# Editing an antibody against a DUF2250 protein

A glutamate sits on a loop of this small DUF2250 domain-containing protein from Thermococci, where both chains of the starting antibody meet it. Every structure and outcome here comes from computation, with nothing measured at the bench.

Target: MAKSPKLMALLKLIDDLGENAYWPQIVNKANNYGLKFIELRPLLEYALKKGYVREEGEIYVINVKIKR

Starting antibody Fv: VH: EVQLVESGAEVKKPGASVKVSCKASGYTFTDYFIHWVRQAPGQRLEWMGWINPNIGITKYSQKFQDRVTITRDTSASTAYMELSSLRSEDTAIYYCARLNRRPPDSDYISPGYALGYWGQGTLVTVSS VL: QSALTQPASVSGSPGQSITISCTGTSSDFGNKYYVSWFQQHPGKAPKLMLYDVSERPSGVSSRFSGSKSGNTASLTISGLQAEDEADYYCSSRLPDFRFVFGGGTKLTVL

Predicted structure:
């Protein structure tokens, strides 16, 4: 399945943040990836549900390898 | 160019403490954790802990948590590792390290990252 | 702290290929992509050679390749050269961005 441009932007943001991918930092950097604040929670919940991302405590980590 | 430059070698007696510094340059200091890893003579690399320099939060290896304190000074782009109650088996080279970053034009997104940048190492010798 | 198992030593002749193994448990490899490899020459800091199982950082020769099957990761060096003589360590990322390392493998080039 092709992934939406907004979902890919979120995944790239989380990937780029690495060990620093906690919610305040995702919010702080989102605009640099073309993501608006209102878009973040729905995209993140979708990514969690599909298993693209998982939580390690308060940190979000990429969970699968994804071709861009 | 990312660089991590550590303080010079130390000689200590058992029971003393040592504080090693790690000055970072070539990147935004608060964007990456600083990890500390040591290597005793002829031994494997051993992870000790990290600090998130943005907010000062740390995580320590269970082995070291009672004796290690990792701190930072963001205005100096410098992290510190202090190990107390030194013993002869603490003789080792102490490294600071930072995660590598996938190139911005990479064909993929992936869960794997590793310690890609290392200080030159600080030899700490503990002897009576 | 967990440990990864590597052979103590391997050897090869210039121009040959050699493979170094790294074996752990499923908990040591919490994600199949969490494997990295380091080269260490005497008196030097470790140098990252591979991460993500098989990805090379900028400046690392394509002679270095990696793979993983089950709980065993492999580093392969093709076209072996004298300067490849060093210690090699595998590593895995654990939860909370902790790290575990293998015991190291001394590569000798004969």
């Amino acid at each position: 399945m092709a992934k939406s441009p907004k979902l890919m932007a979120l995944l790239k943001l989380i990937d780029d943040l690495g060990e620093n991918a906690y919610w305040p930092q995702i919010v702080n950097k989102a605009n640099n990836y073309g993501l608006k604040f209102i878009e973040l929670r729905p995209l993140l919940e979708y990514a969690l549900k599909k298993g693209y991302v998982r939580e390690e405590g308060e940190i979000y980590v990429i969970n699968v390898k994804i071709k861009r | 160019e990312v660089q991590l430059v550590e303080s010079g070698a130390e000689v200590k007696k058992p029971g003393a403490s040592v504080k090693v510094s790690c000055k970072a340059s070539g990147y935004t200091f608060t964007d990456y954790f600083i990890h500390w890893v040591r290597q005793a003579p002829g031994q494997r690399l051993e992870w000790m802990g990290w600090i998130n320099p943005n907010i000062g939060i740390t995580k320590y290896s269970q082995k070291f948590q009672d004796r290690v304190t990792i701190t930072r000074d963001t205005s100096a782009s410098t992290a510190y590792m202090e190990l107390s109650s030194l013993r002869s088996e603490d003789t080792a080279i102490y490294y600071c390290a930072r995660l590598n970053r996938r190139p911005p034009d990479s064909d993929y997104i992936s869960p794997g990252y590793a310690l890609g940048y290392w200080g030159q190492g600080t030899l700490v010798t503990v002897s009576s | 702290q967990s440990a990864l198992t590597q052979p103590a030593s391997v050897s090869g002749s210039p121009g040959q290929s050699i493979t170094i193994s790294c074996t752990g448990t499923s908990s040591d490899f919490g994600n199949k992509y969490y494997v990295s490899w380091f080269q260490q020459h005497p008196g030097k800091a470790p140098k990252l050679m591979l991460y993500d199982v098989s990805e090379r950082p900028s400046g690392v020769s394509s002679r270095f390749s990696g793979s993983k099957s089950g709980n065993t990761a492999s580093l392969t060096i093709s076209g072996l050269q004298a300067e490849d003589e060093a210690d090699y360590y595998c590593s895995s990322r654990l939860p909370d961005f902790r790290f575990v390392f293998g015991g190291g493998t001394k590569l000798t080039v004969l």

H: and L: mark the antibody's heavy and light chains, each numbered sequentially; unprefixed residues belong to the target. That glutamate is E19. Nearby are a helix carrying L11, K12, D15 and D16, strands carrying I59, V61 and I62, and a basic tail with K65, K67 and R68. Each design edits the template, the best design so far.

## H:R101Y + H:Y108T

In CDR-H3, H:R101 grazes D16 and H:Y108 rests on K65. What happens with tyrosine and threonine there?

Predicted binding is weaker. H:Y101 reaches G18 and the E19 backbone, and H:T108 still meets K65, but H:P104 loses its backbone hydrogen bond to R68, possibly loosening the hold on the tail.

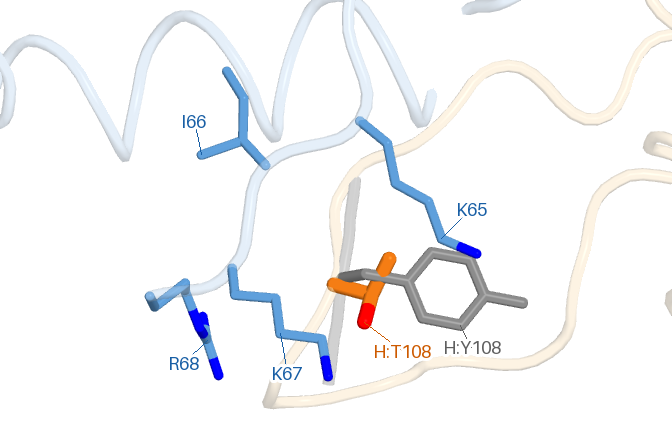
H:Y108T near K65 and K67, with the old side chain gray, the new one orange and target residues blue. In every panel, a dashed line is a polar contact in that particular model; the text goes by what most predictions agree on, which may be fewer bonds.

## H:P111Q + L:N31H + L:F97S

H:P111 lies against I62, N63 and V64, L:N31 hydrogen-bonds to the N63 backbone, and CDR-L3's L:F97 covers G18, E19, I59 and V61. How does a more polar set fare?

The modelled interface deteriorates. H:Q111 keeps its neighbors and L:H31 bonds to R54 and N63, but L:S97 reaches only E19. Uncovering the greasy I59 and V61 is a plausible cost.

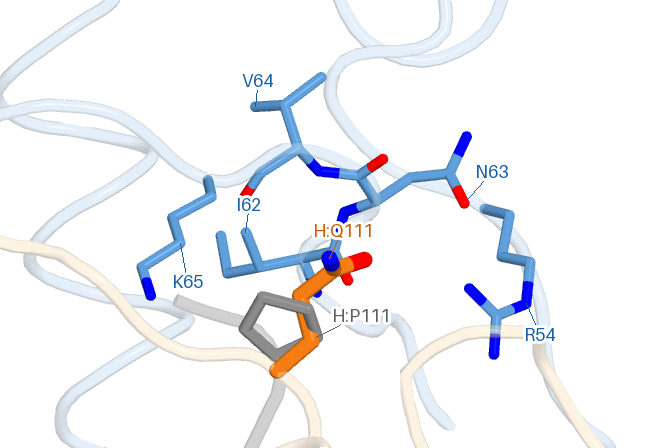
H:P111Q beside I62, N63 and V64.

## H:Y32L + H:R101F

CDR-H1's H:Y32 only brushes E19, as H:R101 does D16. What do hydrophobic replacements bring?

Predicted affinity is lower. H:L32 stays peripheral and H:F101 leans on D16, while H:P104 and H:S106 lose their bonds to R68. A nonpolar ring probably suits this acidic patch less than arginine.

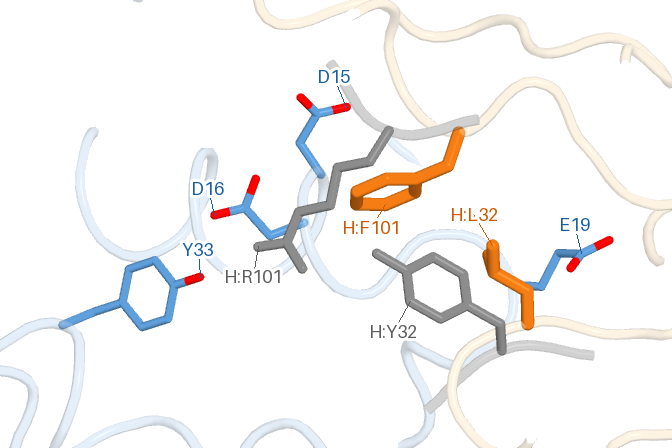
H:R101F and H:Y32L with D15, D16 and E19.

## H:I109L + L:Y33L

H:I109 nestles among L11, K12, D15, I62 and R68, pairing backbones with I66, while CDR-L1's L:Y33 touches K65. Does leucine at both matter?

Predicted binding is essentially unchanged, so the template stays. H:L109 leaves D15 and I62 but keeps L11 and the I66 pairing, which may be enough. L:L33 makes no lasting contact.

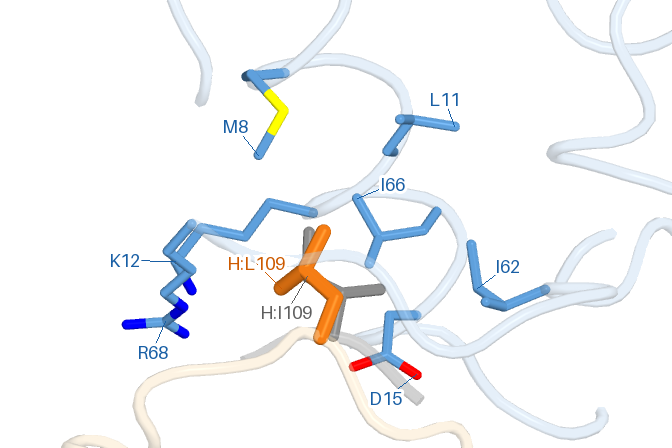
H:I109L among L11, K12, I62 and I66.

## H:N54L + H:Y108D + H:S110I

CDR-H2's H:N54 hardly reaches Q25, while H:Y108 and H:S110 both lean on K65. What comes of adding an acid and hydrophobic bulk?

This design is expected to be a stronger binder and becomes the template. H:L54 settles against Q25, H:D108 forms a salt bridge with K67 and bonds to the R68 backbone, and H:I110's backbone bonds to D15. An acid should complement the basic tail, though no edit can be credited alone.

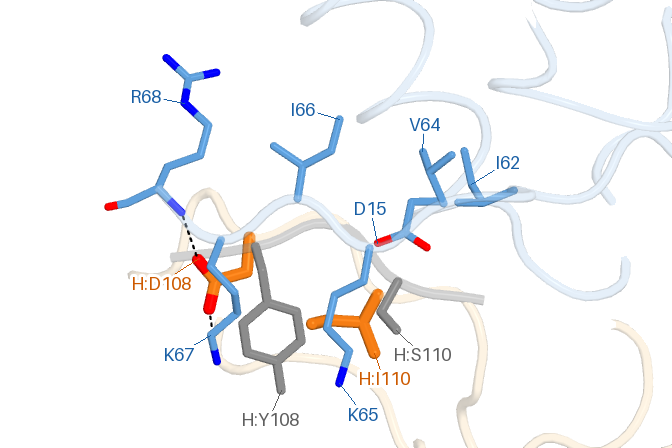
H:Y108D and H:S110I with D15, K65, K67 and R68.

## H:R101L + H:R102S

H:R101 now bonds to the D16 backbone, and H:R102 forms salt bridges with D15 and D16 while lying near K12. What if both charges go?

The design scores below the template. H:L101 merely skims the target, H:S102 disengages, and H:L54 leaves Q25. Taking both arginines away from the acidic helix end may be responsible.

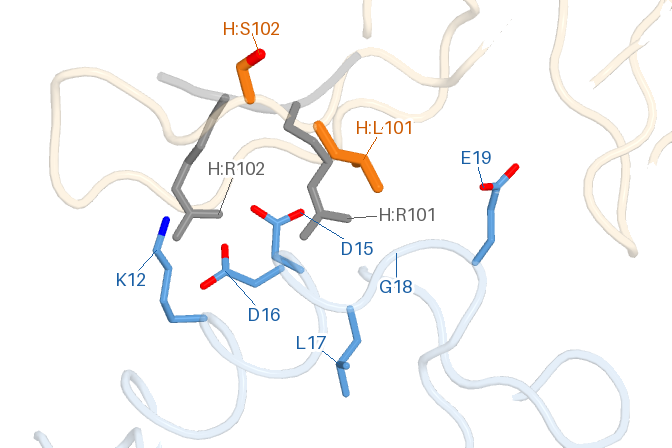
H:R101L and H:R102S near K12, D15 and D16.

## H:F33Q + H:S106K + H:D108Y

H:F33 holds E19 through packing and a backbone hydrogen bond, H:S106 grazes K12, and H:D108 pairs with K67. How do glutamine, lysine and the original tyrosine compare?

Predicted affinity is far lower. The pose shifts, and although H:Q33 keeps its E19 contacts, H:H35 loses its bond to that glutamate. H:Y108 meets K65 and K67 without a salt bridge, and H:K106 brushes R68. Making the loop more positive beside a basic tail probably hurts.

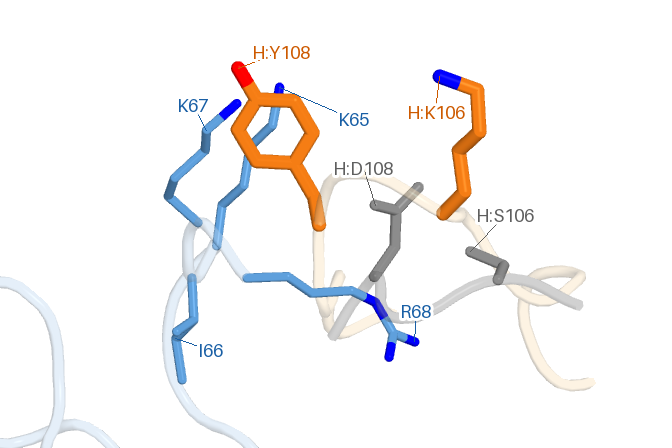
H:D108Y and H:S106K beside K65, K67 and R68.

## H:L54T + H:R102G + H:I109W

H:L54 rests on Q25, H:R102 bridges to D15 and D16, and H:I109 fits among L11, K12, D15, I62 and I66. What follows from two smaller residues and one larger?

The modelled interface deteriorates sharply. H:T54 barely reaches the target and H:G102 lets go. H:W109 keeps the I66 pairing but trades L11 and I62 for K67 and R68, suggesting that a space that accepts leucine is too tight for tryptophan.

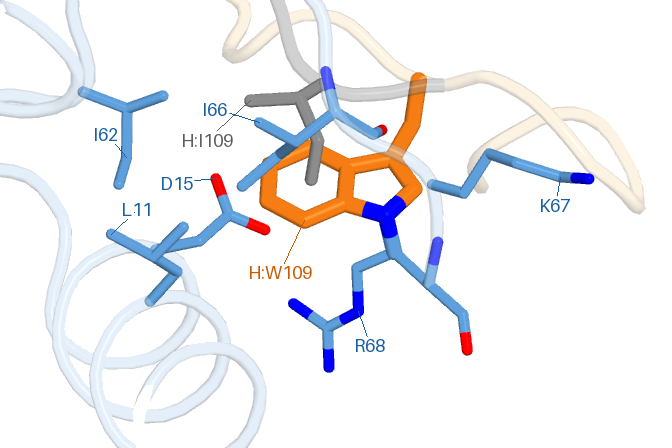
H:I109W with L11, I62, K67 and R68, the old binder laid onto the new pose.

## L:Y33F + L:V35I

Neither L:Y33 nor L:V35 steadily touches the target in this template. Do conservative edits register here?

Predicted binding is stronger, and both edits carry forward. L:F33 lies along N63, V64 and K65, while L:I35 makes no steady contact. H:Y113 gains V61 and the I62 backbone, though H:D108 loses its salt bridge. Shedding the hydroxyl may let the ring settle closer, but L:V35I could contribute indirectly.

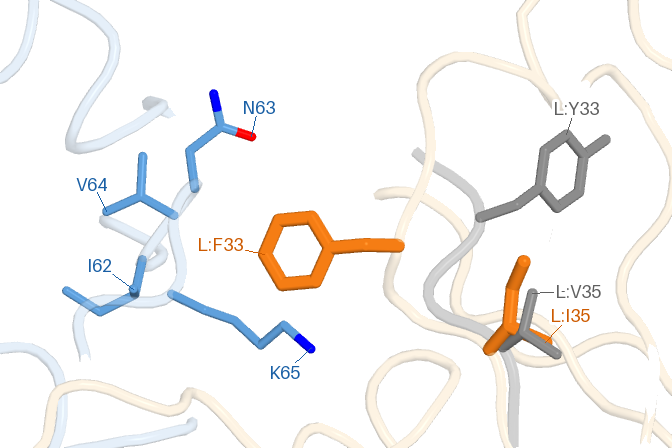
L:Y33F and L:V35I near N63, V64 and K65, the old binder laid onto the new pose.

## H:N52Y + L:E55Q

H:N52 hydrogen-bonds to N20, and CDR-L2's L:E55 forms salt bridges with K65 and K67. What do a ring and a neutral amide do?

The design scores far below the template, and no reliable pose emerges. Tyrosine might crowd N20 and glutamine cannot form salt bridges, but there are no trustworthy contacts to test either idea.

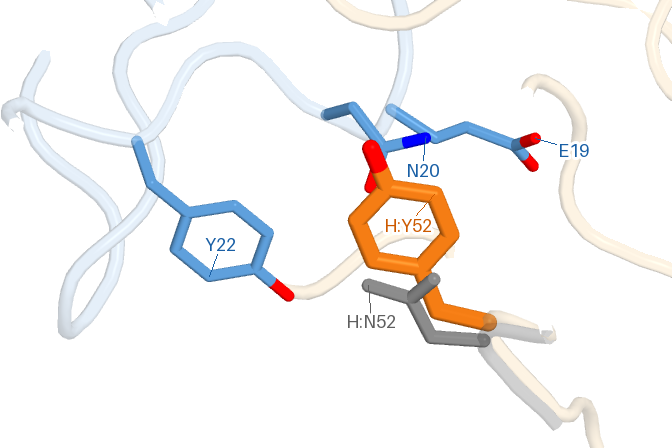
H:N52Y near E19, N20 and Y22, the variant laid onto the earlier design's pose.

## H:F33N + L:D96G

H:F33 sits against E19, and L:D96 makes a backbone hydrogen bond with E56. What happens when both shrink?

Predicted affinity is higher, making this the new template. Both positions keep their contacts, while H:N52 gains a bond to the E19 backbone and H:I57 meets Y22. Compact, neutral asparagine may let CDR-H2 approach, and glycine removes an acid near E56; their shares cannot be separated.

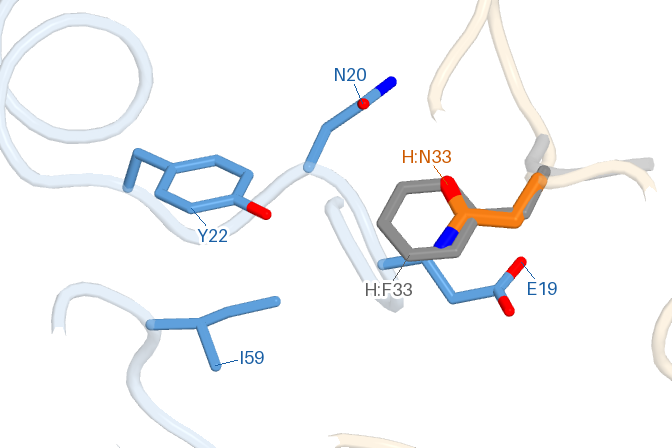
H:F33N with E19, N20 and Y22.

## H:T30N + H:N33D + L:E55I

H:T30 and H:N33 make backbone hydrogen bonds with N20 and E19 respectively, and L:E55 pairs with K65 and K67. What if one acid is added and another removed?

This is expected to be a much weaker binder. H:N30 keeps its bond, but H:D33 puts negative charge beside E19 and L:I55 abandons the lysines. Repulsion and lost salt bridges probably compound each other.

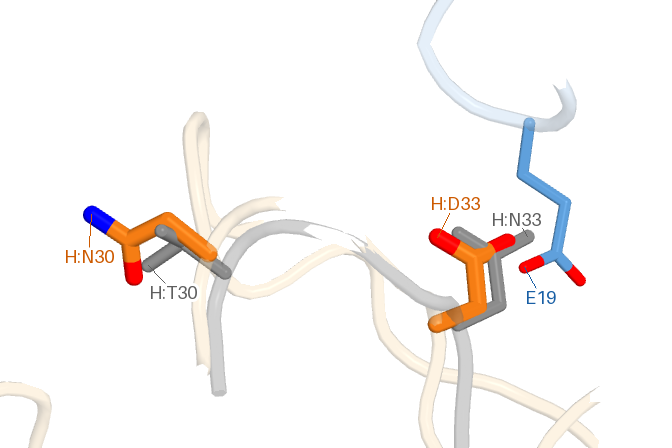
H:N33D and H:T30N with E19.

## H:L54P + L:K32M

H:L54 covers N20 and Q25, while L:K32 sits near the like-charged R54. How do proline and methionine do?

Predicted binding is weaker. Neither new residue holds a contact, and H:I55 and H:I57 come off Y22. Proline may distort CDR-H2, outweighing any relief from repulsion.

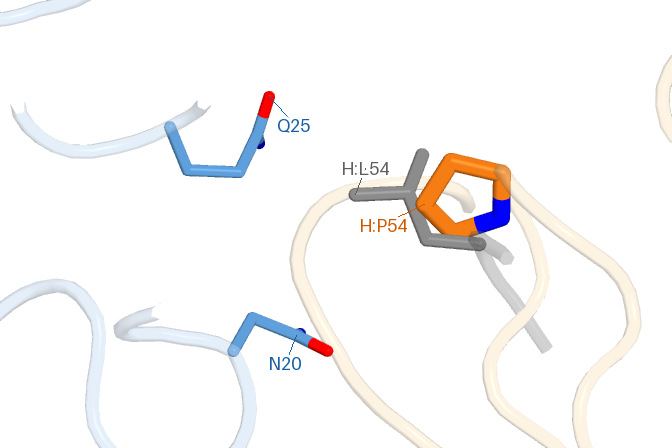
H:L54P beside N20 and Q25.

## H:P111S + L:F97L

H:P111 touches I62, and L:F97 spans E19, I59 and V61. Where do serine and leucine lead?

Predicted affinity is much lower. H:S111 still meets I62, but L:L97 retains only E19, and H:D108 and H:I110 leave K67. As with serine earlier, position L:97 seems to need more reach. Both designs also replace the rigid H:P111, however, so the cause is ambiguous.

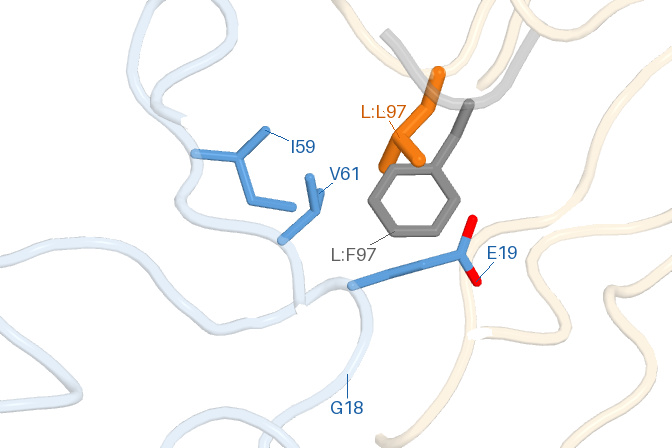
L:F97L with E19, I59 and V61.

## H:L99R + H:R102Q + H:S106D

H:L99 rests on E19, H:R102 now only skims D16, and H:S106 makes a backbone hydrogen bond with K12. What does rearranging CDR-H3's charges do?

The design scores level with the template, which stays. H:R99 packs against E19 without a salt bridge, H:Q102 disengages and H:D106 grazes K12. H:R101 gains a salt bridge to D16, perhaps compensating.

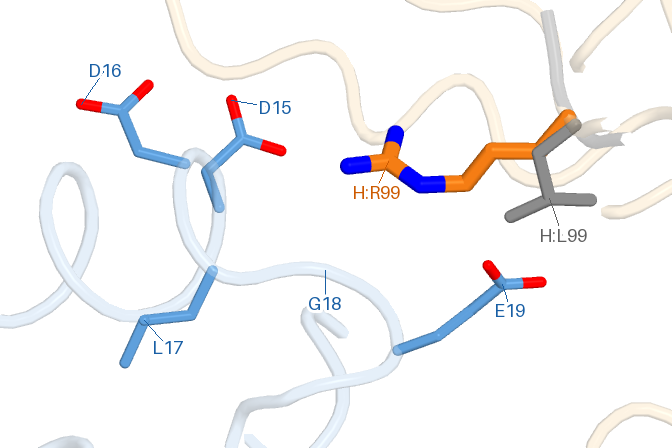
H:L99R near G18 and E19.

## What this target wants

The best design carries H:F33N + H:N54L + H:Y108D + H:S110I + L:Y33F + L:V35I + L:D96G. Its modelled interface is confident, and its predicted binding is far stronger than the start's.

Final antibody Fv: VH: EVQLVESGAEVKKPGASVKVSCKASGYTFTDYNIHWVRQAPGQRLEWMGWINPLIGITKYSQKFQDRVTITRDTSASTAYMELSSLRSEDTAIYYCARLNRRPPDSDDIIPGYALGYWGQGTLVTVSS VL: QSALTQPASVSGSPGQSITISCTGTSSDFGNKFYISWFQQHPGKAPKLMLYDVSERPSGVSSRFSGSKSGNTASLTISGLQAEDEADYYCSSRLPGFRFVFGGGTKLTVL

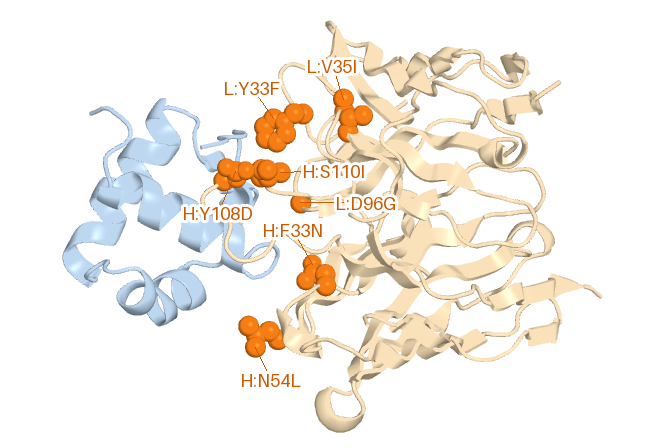
The final complex, with the target pale blue, the binder pale orange and side chains that differ from the start as orange spheres.

Because edits came in groups, each preference is an inference. Around E19 and N20, the predictions favor neutral hydrogen-bonding residues: H:N33, H:H35 and H:N52. They favor acids facing the basic tail at L:55 and H:108, and keeping H:R101 near D16, whereas H:R102 appears replaceable in the final setting.

For packing, they favor isoleucine or leucine at H:109 near L11, leucine at H:54 against Q25, proline at H:111 beside I62, and phenylalanines at L:97 over I59 and V61 and at L:33 along N63 to K65.

They argue against an acid at H:33, bulk at H:52 or H:109, proline at H:54, a smaller residue at L:97, and stripping negative charge from the side that faces K65 and K67.